# Tuning a nanobody against a bacterial methyltransferase

A phenylalanine sits on a loop of our target, a bacterial class I SAM-dependent methyltransferase, with aromatic and aliphatic side chains of a 117-residue nanobody gathered around it. Every structure and change in binding described here is computed, not measured.

Target sequence: MSNLNKKKEYFEKFLSRIENKNLKKLWEEDSHFKEKFFDYIYEDLLEIENPNILEFGVHAGFSTSIFLDVCKINNGKLFSVDVVDFSKSFDDPNWNFIQSRDDNFPMIEKNIPEKVDVILIDTLHKPKHVEKILYHYYPRLKKNGLIIIDDISWLYYTLNGARDNFFIEINNKETFYKLIEIFNSNMNNITLEFNFAHSGVCKIRKKSDLNLNISKKIKSREFSLKNLVKKILRK

Starting nanobody: QVQLVESGGGLVQAGDSLRLSCAASGRTAGITTMGWFRQAPGKERERVASIYPFFDVTDYADSVKGRFTISRDNAKRTLYLQMNTLKPEDTAVYYCAAEDAYRRDYWGQGTQVTVSS

The two are predicted to dock like this:
């Protein structure tokens, strides 16, 4: 059977299990989050037995609903962190809500397992903040575990032209380039993958137990004076 | 595309109450968060209250907890901020805001609230 039919079956079964009517309706009407997030990560998550999942950011509950579904199927646990008290938003025995800032490391760490299989970063979409959270929690990620980082594309916001979204555009773009810098300093230890559907998502897989190297600016010979002249003359 | 228009601002005395309204129009399906922000002269814009309609969750800045109440009327597509026990420190331009599922922000033009001592 085709990959498309399999994804359709997974999504239809997932939808049938959503109890919140407003969230279910939003999933049914919003094909963009299905393409960006569900179709991109759901099958990878299903391959993990007894997953421990750490989620930074609940908000509308899109990612939360995916993770809880996976945890129900695979006997896993979800640990969600948000500054807003969403503790009553889901009634699920596999769900552990922690009301906290994502940078209150002692509060969060006393309430999660020593190792996790999946980390979602979906709180403050600024490059320095994303880097801070990623580097702090990377040692808690199991080898072959996943880090998922939401909202890494500026292209959606550029084409729509809304003035109020200008800082989201810039922050997403700078976060994208920061993730490339992190990858360049850690090529042997992680993978890096982007899905640019809509506002975009990043997927990082941990390949070794070595600590991450501090990210460094990417040096290119094109920025020397000589090579800038050559680049101009190429036209 | 979502358009937001605030109303209900004005000049009041300390201790008074005031109710702000925000009329939403356009494509409001898919709005995941609505809220009120304020900006006093010379200060940065700050969040006052938020509502997360899919879960009926509300959240407030510490400075307004117990005094302000955010609510909505879905039939009228209207967001409210009930402000009780107003203080001079609440003087600001109040903005209605919404965020959709793609992190696009929509802002009203603002309404002035002035609280005299």
């Amino acid at each position: 059977m085709s990959n498309l039919n399999k994804k359709k079956e997974y999504f239809e079964k997932f939808l049938s299990r959503i109890e919140n009517k407003n969230l279910k309706k939003l999933w049914e009407e919003d094909s963009h989050f299905k393409e960006k997030f569900f179709d991109y990560i759901y099958e990878d998550l299903l391959e993990i037995e007894n997953p421990n999942i750490l989620e930074f950011g609940v908000h509308a509950g899109f990612s939360t609903s995916i993770f809880l579904d996976v945890c129900k199927i695979n006997n896993g646990k979800l640990f969600s962190v948000d500054v807003v008290d969403f503790s009553k938003s889901f009634d699920d025995p596999n769900w552990n809500f922690i009301q906290s800032r994502d940078d209150n490391f002692p509060m969060i760490e006393k309430n999660i397992p020593e190792k996790v299989d999946v980390i979602l970063i979906d709180t403050l979409h600024k490059p320095k903040h994303v880097e801070k959270i990623l580097y702090h929690y990377y040692p808690r990620l199991k080898k072959n575990g996943l880090i998922i980082i939401d909202d890494i594309s500026w292209l959606y916001y550029t084409l729509n032209g809304a003035r109020d979204n200008f800082f989201i555009e810039i922050n997403n773009k700078e976060t994208f380039y920061k993730l490339i810098e992190i990858f360049n300093s850690n090529m042997n230890n992680i993978t890096l993958e982007f899905n640019f559907a809509h506002s975009g998502v990043c997927k990082i897989r941990k390949k070794s137990d070595l600590n991450l190297n501090i990210s460094k600016k990417i040096k290119s010979r094109e920025f020397s004076l000589k090579n800038l002249v050559k680049k101009i003359l190429r036209k | 595309q979502v358009q937001l228009v605030e109303s209900g601002g004005g000049l009041v005395q300390a201790g008074d109450s005031l109710r702000l309204s925000c009329a939403a129009s356009g494509r409001t399906a898919g709005i995941t968060t609505m809220g009120w922000f304020r900006q006093a002269p010379g200060k940065e814009r700050e969040r006052v209250a938020s509502i997360y309609p899919f879960f009926d969750v509300t959240d407030y800045a510490d400075s307004v907890k117990g005094r302000f109440t955010i609510s909505r009327d879905n039939a009228k597509r209207t967001l409210y901020l009930q402000m009780n026990t107003l203080k001079p420190e609440d003087t600001a331009v109040y903005y209605c805001a919404a965020e959709d599922a793609y992190r696009r922000d929509y802002w009203g033009q603002g309404t002035q609230v002035t609280v005299s001592s």

That residue is the target's Phe86, and it meets the nanobody's second binding loop, CDR2. CDR3 lies along a more polar stretch that includes target Asp151 and Tyr156. Each variant mutates the baseline, meaning the best design so far, and is compared with it.

## 1. Y102N

What is the predicted effect of Y102N on binding?

Result: Improvement. In CDR3, Tyr102 hydrogen-bonds to target Asp30 and lies against His32, Tyr156 and His198. Asparagine keeps the His32 and Tyr156 contacts and hydrogen-bonds to His32, while a backbone bond to target Tyr157 passes to binder Arg103. A compact polar group may suit this spot better. Y102N joins the baseline.

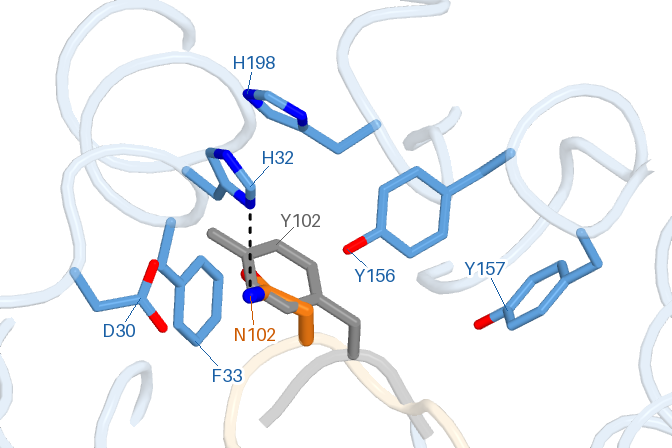
Y102N, with the old side chain in gray, the new one in orange, and target residues including Asp30, His32 and Tyr156 in blue. Dashes in these pictures mark polar contacts in a single prediction; the description keeps to bonds found in a majority of the models.

## 2. D59E

Is D59E expected to strengthen the nanobody's hold?

Result: No, predicted binding weakens. Asp59 in CDR2 rests against target Val84, whereas glutamate only grazes Val83 and Val84. The charge is unchanged, so the extra length probably fits poorly. Asp59 stays.

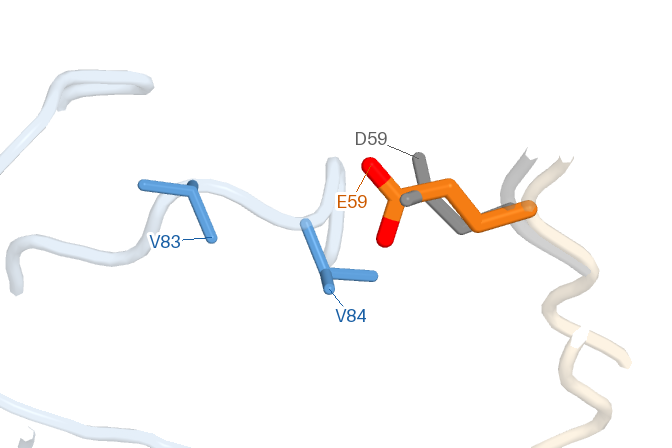
D59E beside target Val83 and Val84.

## 3. Y106P

If we introduce Y106P, does predicted binding go down?

Result: Yes, it drops. Tyr106 in CDR3 only brushes target Asp164, and proline makes no lasting contact. Nearby, binder Asn102 and Arg103 lose their packing against target Tyr156 and Asp151, respectively, although new bonds form to target Arg163. Proline's constrained backbone may reshape the loop, and it is not kept.

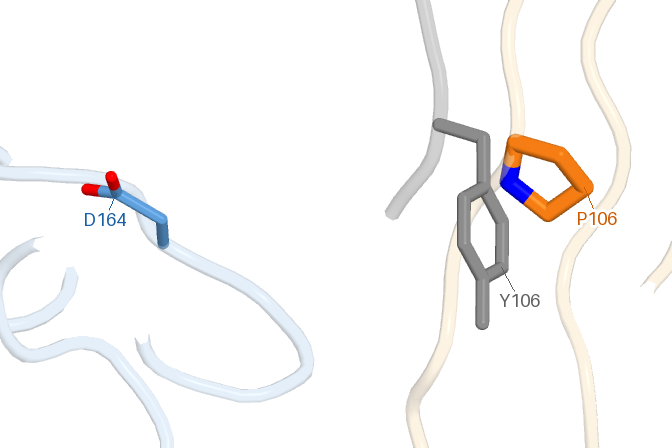
Y106P near target Asp164.

## 4. R104N

True or false: R104N is predicted to favor binding over the baseline?

Result: False; it is expected to disfavor binding heavily. Arg104 in CDR3 lies against target Tyr156 and Tyr157, and asparagine trades both for Arg163. Arginine's long, flat-tipped, positive side chain suits aromatic rings, which may explain the loss. Arg104 stays.

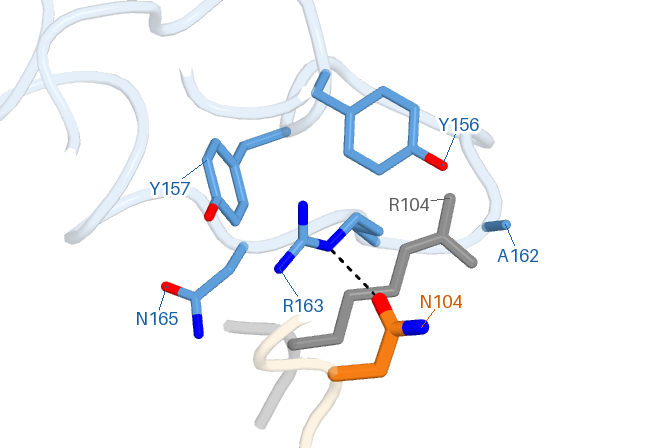
R104N with target Tyr156, Tyr157 and Arg163.

## 5. V57T

Does V57T improve modelled binding?

Result: No, it makes it worse. Valine and threonine at this CDR2 position both touch target Phe86. Their shapes are similar, but a hydroxyl is probably a poorer neighbor for that ring than a methyl. The baseline keeps valine.

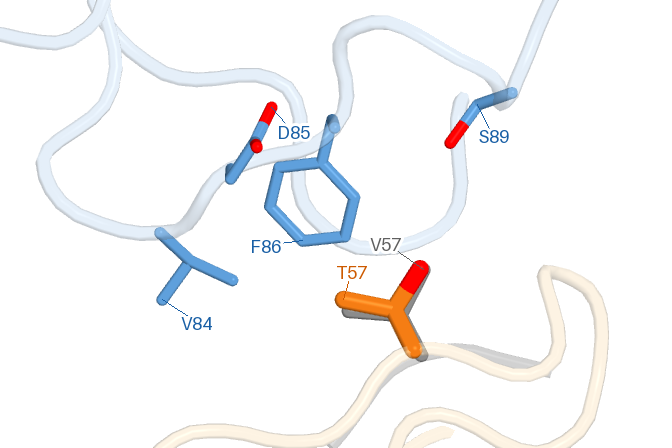
V57T with target Val84, Phe86 and Ser89.

## 6. N102L

Would N102L be expected to bind any differently from the baseline?

Result: Yes, more weakly in the prediction. Leucine preserves this CDR3 position's contact with target His32 and Tyr156, but its side chain cannot hydrogen-bond to His32. That suggests asparagine's polarity matters along with its size. Asn102 remains.

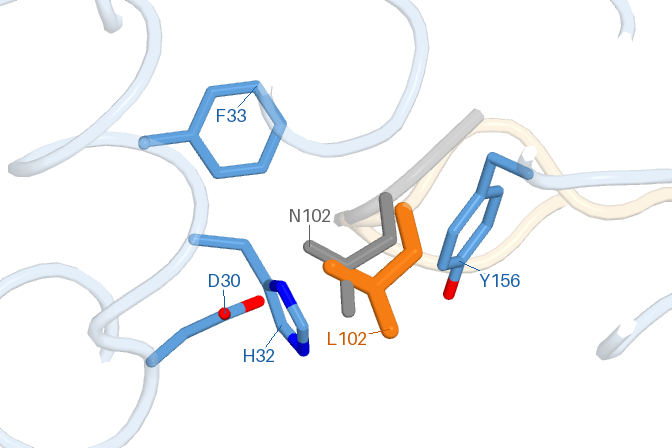
N102L beside target His32 and Tyr156.

## 7. R103S+R104I

What verdict describes the computed effect of R103S+R104I on binding?

Result: Decline, and a steep one. In CDR3, Arg103 forms salt bridges with target Asp122, Asp150 and Asp151 and a hydrogen bond with His125. Serine hardly reaches Asp151 or Ile168. Isoleucine at 104 keeps target Tyr157 but exchanges Tyr156 for Arg163. Removing a positive charge from an acidic cluster looks costly, though the two effects cannot be separated. Both arginines stay.

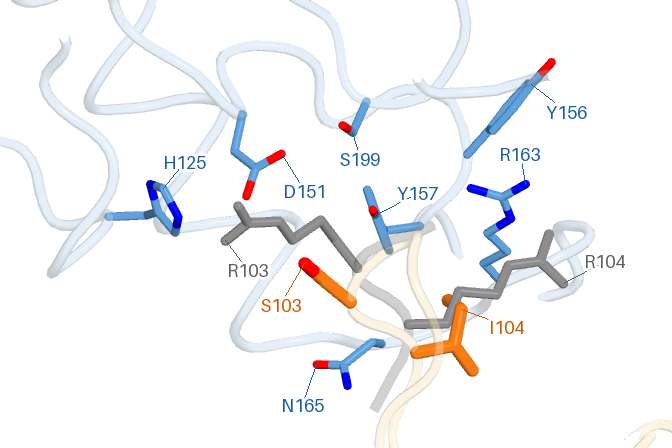
R103S+R104I among target His125, Asp151, Tyr156 and Tyr157.

## 8. Y52M+R103H

Does Y52M+R103H tighten the nanobody's predicted grip?

Result: No, modelled binding is far weaker. In the baseline, CDR2's Tyr52 sits against target Val84 and Phe86, while CDR3's Arg103 engages the acidic cluster. The variant cannot be placed reliably on the target, so its contacts are unknown. Histidine, shorter and mostly neutral, is plausibly a poor substitute for arginine, but methionine may share the blame. Neither is kept.

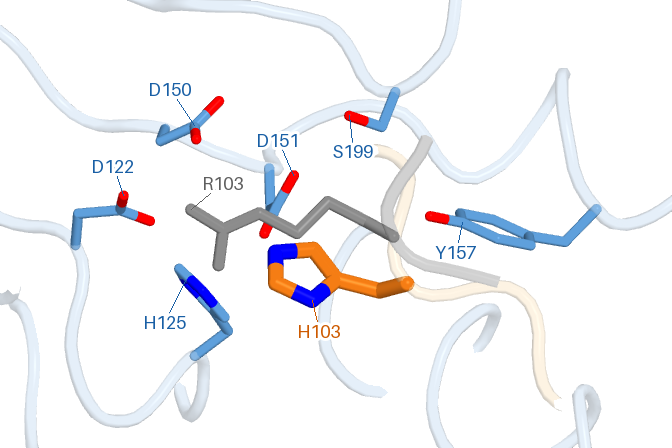
R103H with target Asp122, His125, Asp150 and Asp151.

## 9. R104G

With R104G in place, does computed binding fall?

Result: Yes, it does. Glycine has no side chain to lay against target Tyr156 and Tyr157, and it only skims Arg163. The nanobody shifts, and neighboring CDR3 residues lose packing, though binder Asn102 gains a hydrogen bond to target Asp30. Arg104 seems to help seat the loop and is retained.

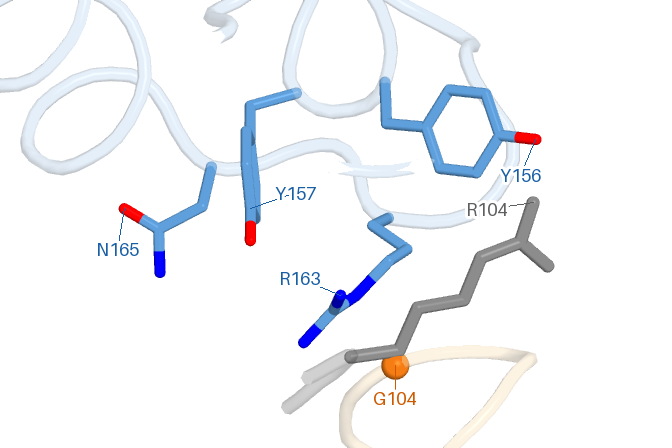
R104G near target Tyr156, Tyr157 and Arg163.

## 10. Y106L

True or false: Y106L would favor binding in the model?

Result: False; predicted binding falls sharply. Leucine loses tyrosine's faint contact with target Asp164. Elsewhere in CDR3, Asn102 and Arg104 come away from target Tyr156, and Arg103 loses its backbone bond to Tyr157. New contacts with target His59 and Ala162 apparently do not compensate. The damage looks indirect, and the baseline stands.

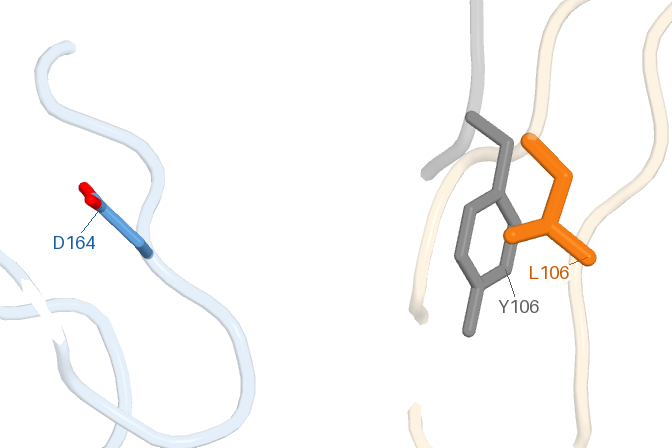
Y106L beside target Asp164.

## 11. Y106N

Is Y106N predicted to improve binding?

Result: No, it is predicted to worsen it. Asparagine finds no stable target partner, and binder Asp105 loses contact with target Ile168. Tyr106's own light touch explains little, but with proline, leucine and asparagine all faring worse, its ring may support the shape of CDR3. It stays.

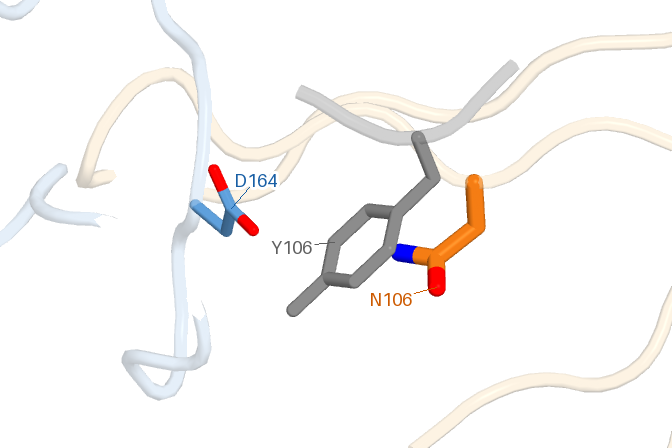
Y106N with target Asp164.

## 12. F54Y

Would F54Y change how the nanobody is predicted to bind?

Result: Yes, modelled binding is stronger. Phe54 in CDR2 lies against Asn22 and Leu26 on a target helix. Tyrosine keeps both, reaches Lys25 and adds a backbone hydrogen bond to Asn22. CDR3 also gains bonds to target Ser31, His32 and Tyr156, so the benefit may reflect overall seating more than the added hydroxyl itself. F54Y is carried forward.

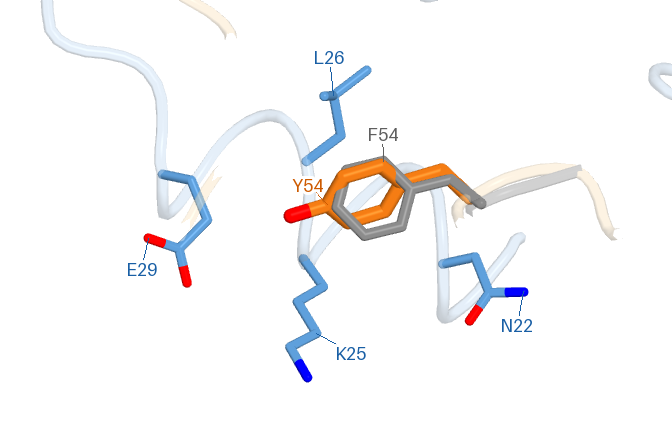
F54Y against target Asn22, Lys25 and Leu26.

## 13. T32V+Y54V

What does T32V+Y54V mean for predicted binding?

Result: Improvement. Thr32 in CDR1 touches target Ala60, and valine adds Leu26. At binder position 54, valine keeps the Asn22 interactions and swaps target Lys25 and Leu26 for Leu23. Small nonpolar side chains plausibly suit these leucines, but neither mutation can be credited alone. Both enter the baseline.

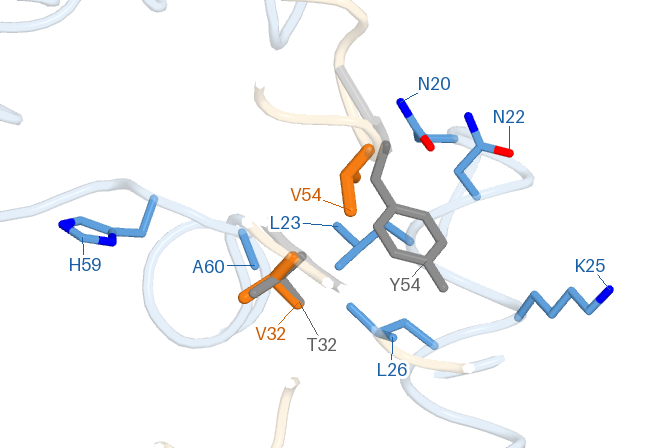
T32V+Y54V with target Asn22, Leu23, Leu26 and Ala60.

## 14. G30K+Y52F

Does G30K+Y52F strengthen the computed hold on the target?

Result: No, it stays roughly where it was. Gly30 in CDR1 scarcely meets target Leu26 and Glu29, whereas lysine settles against Leu26. Phenylalanine at 52 keeps target Val84 and Phe86 and adds His59, but binder Ala101 loses target Phe62. Gains and losses may cancel, and neither mutation is adopted.

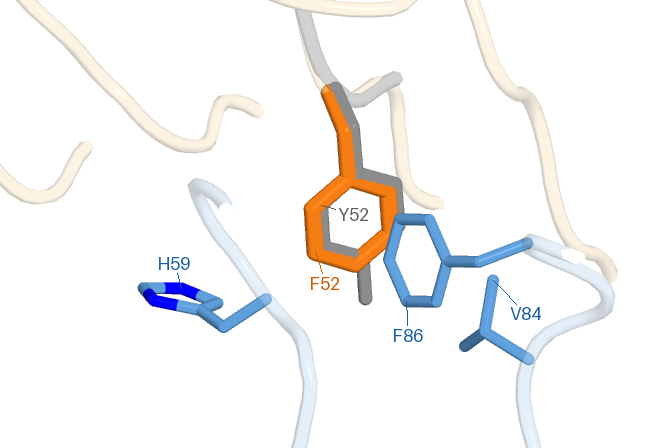
Y52F among target His59, Val84 and Phe86.

## 15. D59A

If we make D59A, is binding expected to drop?

Result: No, it is predicted to hold steady. Alanine touches target Val84 as aspartate does. Together with D59E, this suggests that a short side chain matters more here than charge. The baseline keeps Asp59.

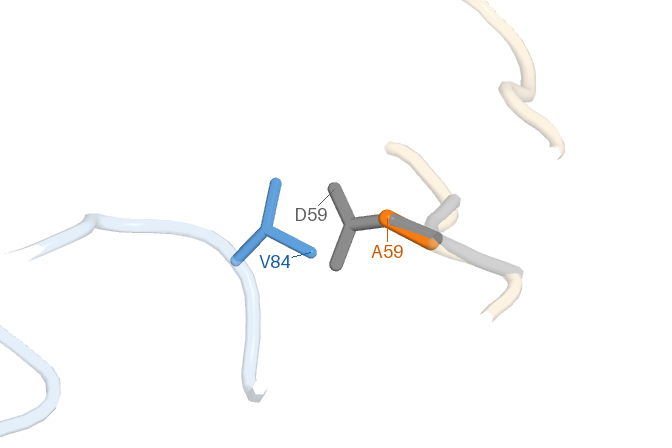
D59A next to target Val84.

## 16. N102H

True or false: N102H would favor predicted binding?

Result: False; modelled binding is essentially unaffected. In this baseline, Asn102 hydrogen-bonds to target His198 and makes backbone bonds with Tyr156 and His198. Histidine instead bonds to Asp30 and rests against His32. One set of polar partners seems to replace another, and Asn102 stays.

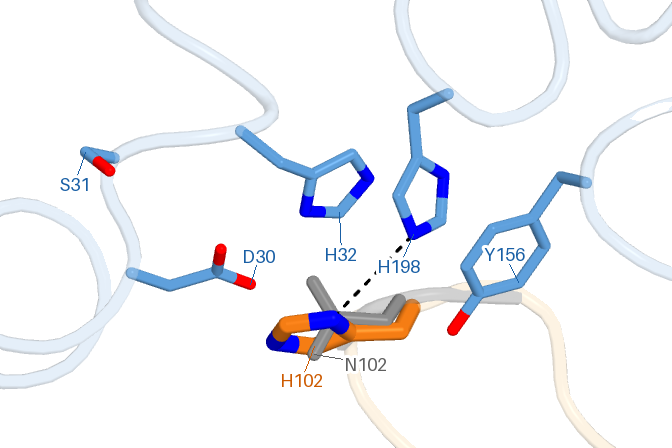
N102H with target Asp30, His32, Tyr156 and His198.

## What this target wants

The best design comes from variant 13 and carries T32V+F54V+Y102N relative to the start. It is predicted to bind far better than the starting nanobody, with a confidently modelled interface.

Final sequence: QVQLVESGGGLVQAGDSLRLSCAASGRTAGIVTMGWFRQAPGKERERVASIYPVFDVTDYADSVKGRFTISRDNAKRTLYLQMNTLKPEDTAVYYCAAEDANRRDYWGQGTQVTVSS

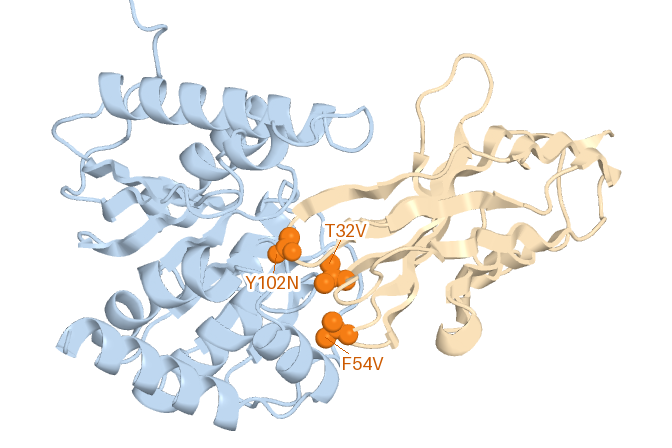
The final complex, with the target in pale blue, the nanobody in pale orange and side chains that differ from the start as orange spheres.

The predictions favor nonpolar packing from CDR1 and CDR2. Binder Tyr52, Phe55 and Val57 surround target Phe86, while binder Val32 and Val54 together cover target Leu23, Leu26 and Ala60. Binder position 59 does best with a short side chain.

In CDR3, they favor asparagine or histidine at 102, Arg103 facing target Asp151, and Arg104 against target Tyr156. Binder Asp105 and Trp107 add backbone hydrogen bonds to target Asn165 and Asp164, respectively.

The same predictions argue against threonine at binder position 57, glutamate at 59, leucine or tyrosine at 102, and giving up the arginine pair. They also favor leaving binder Tyr106 alone, even though it makes almost no contact with the target.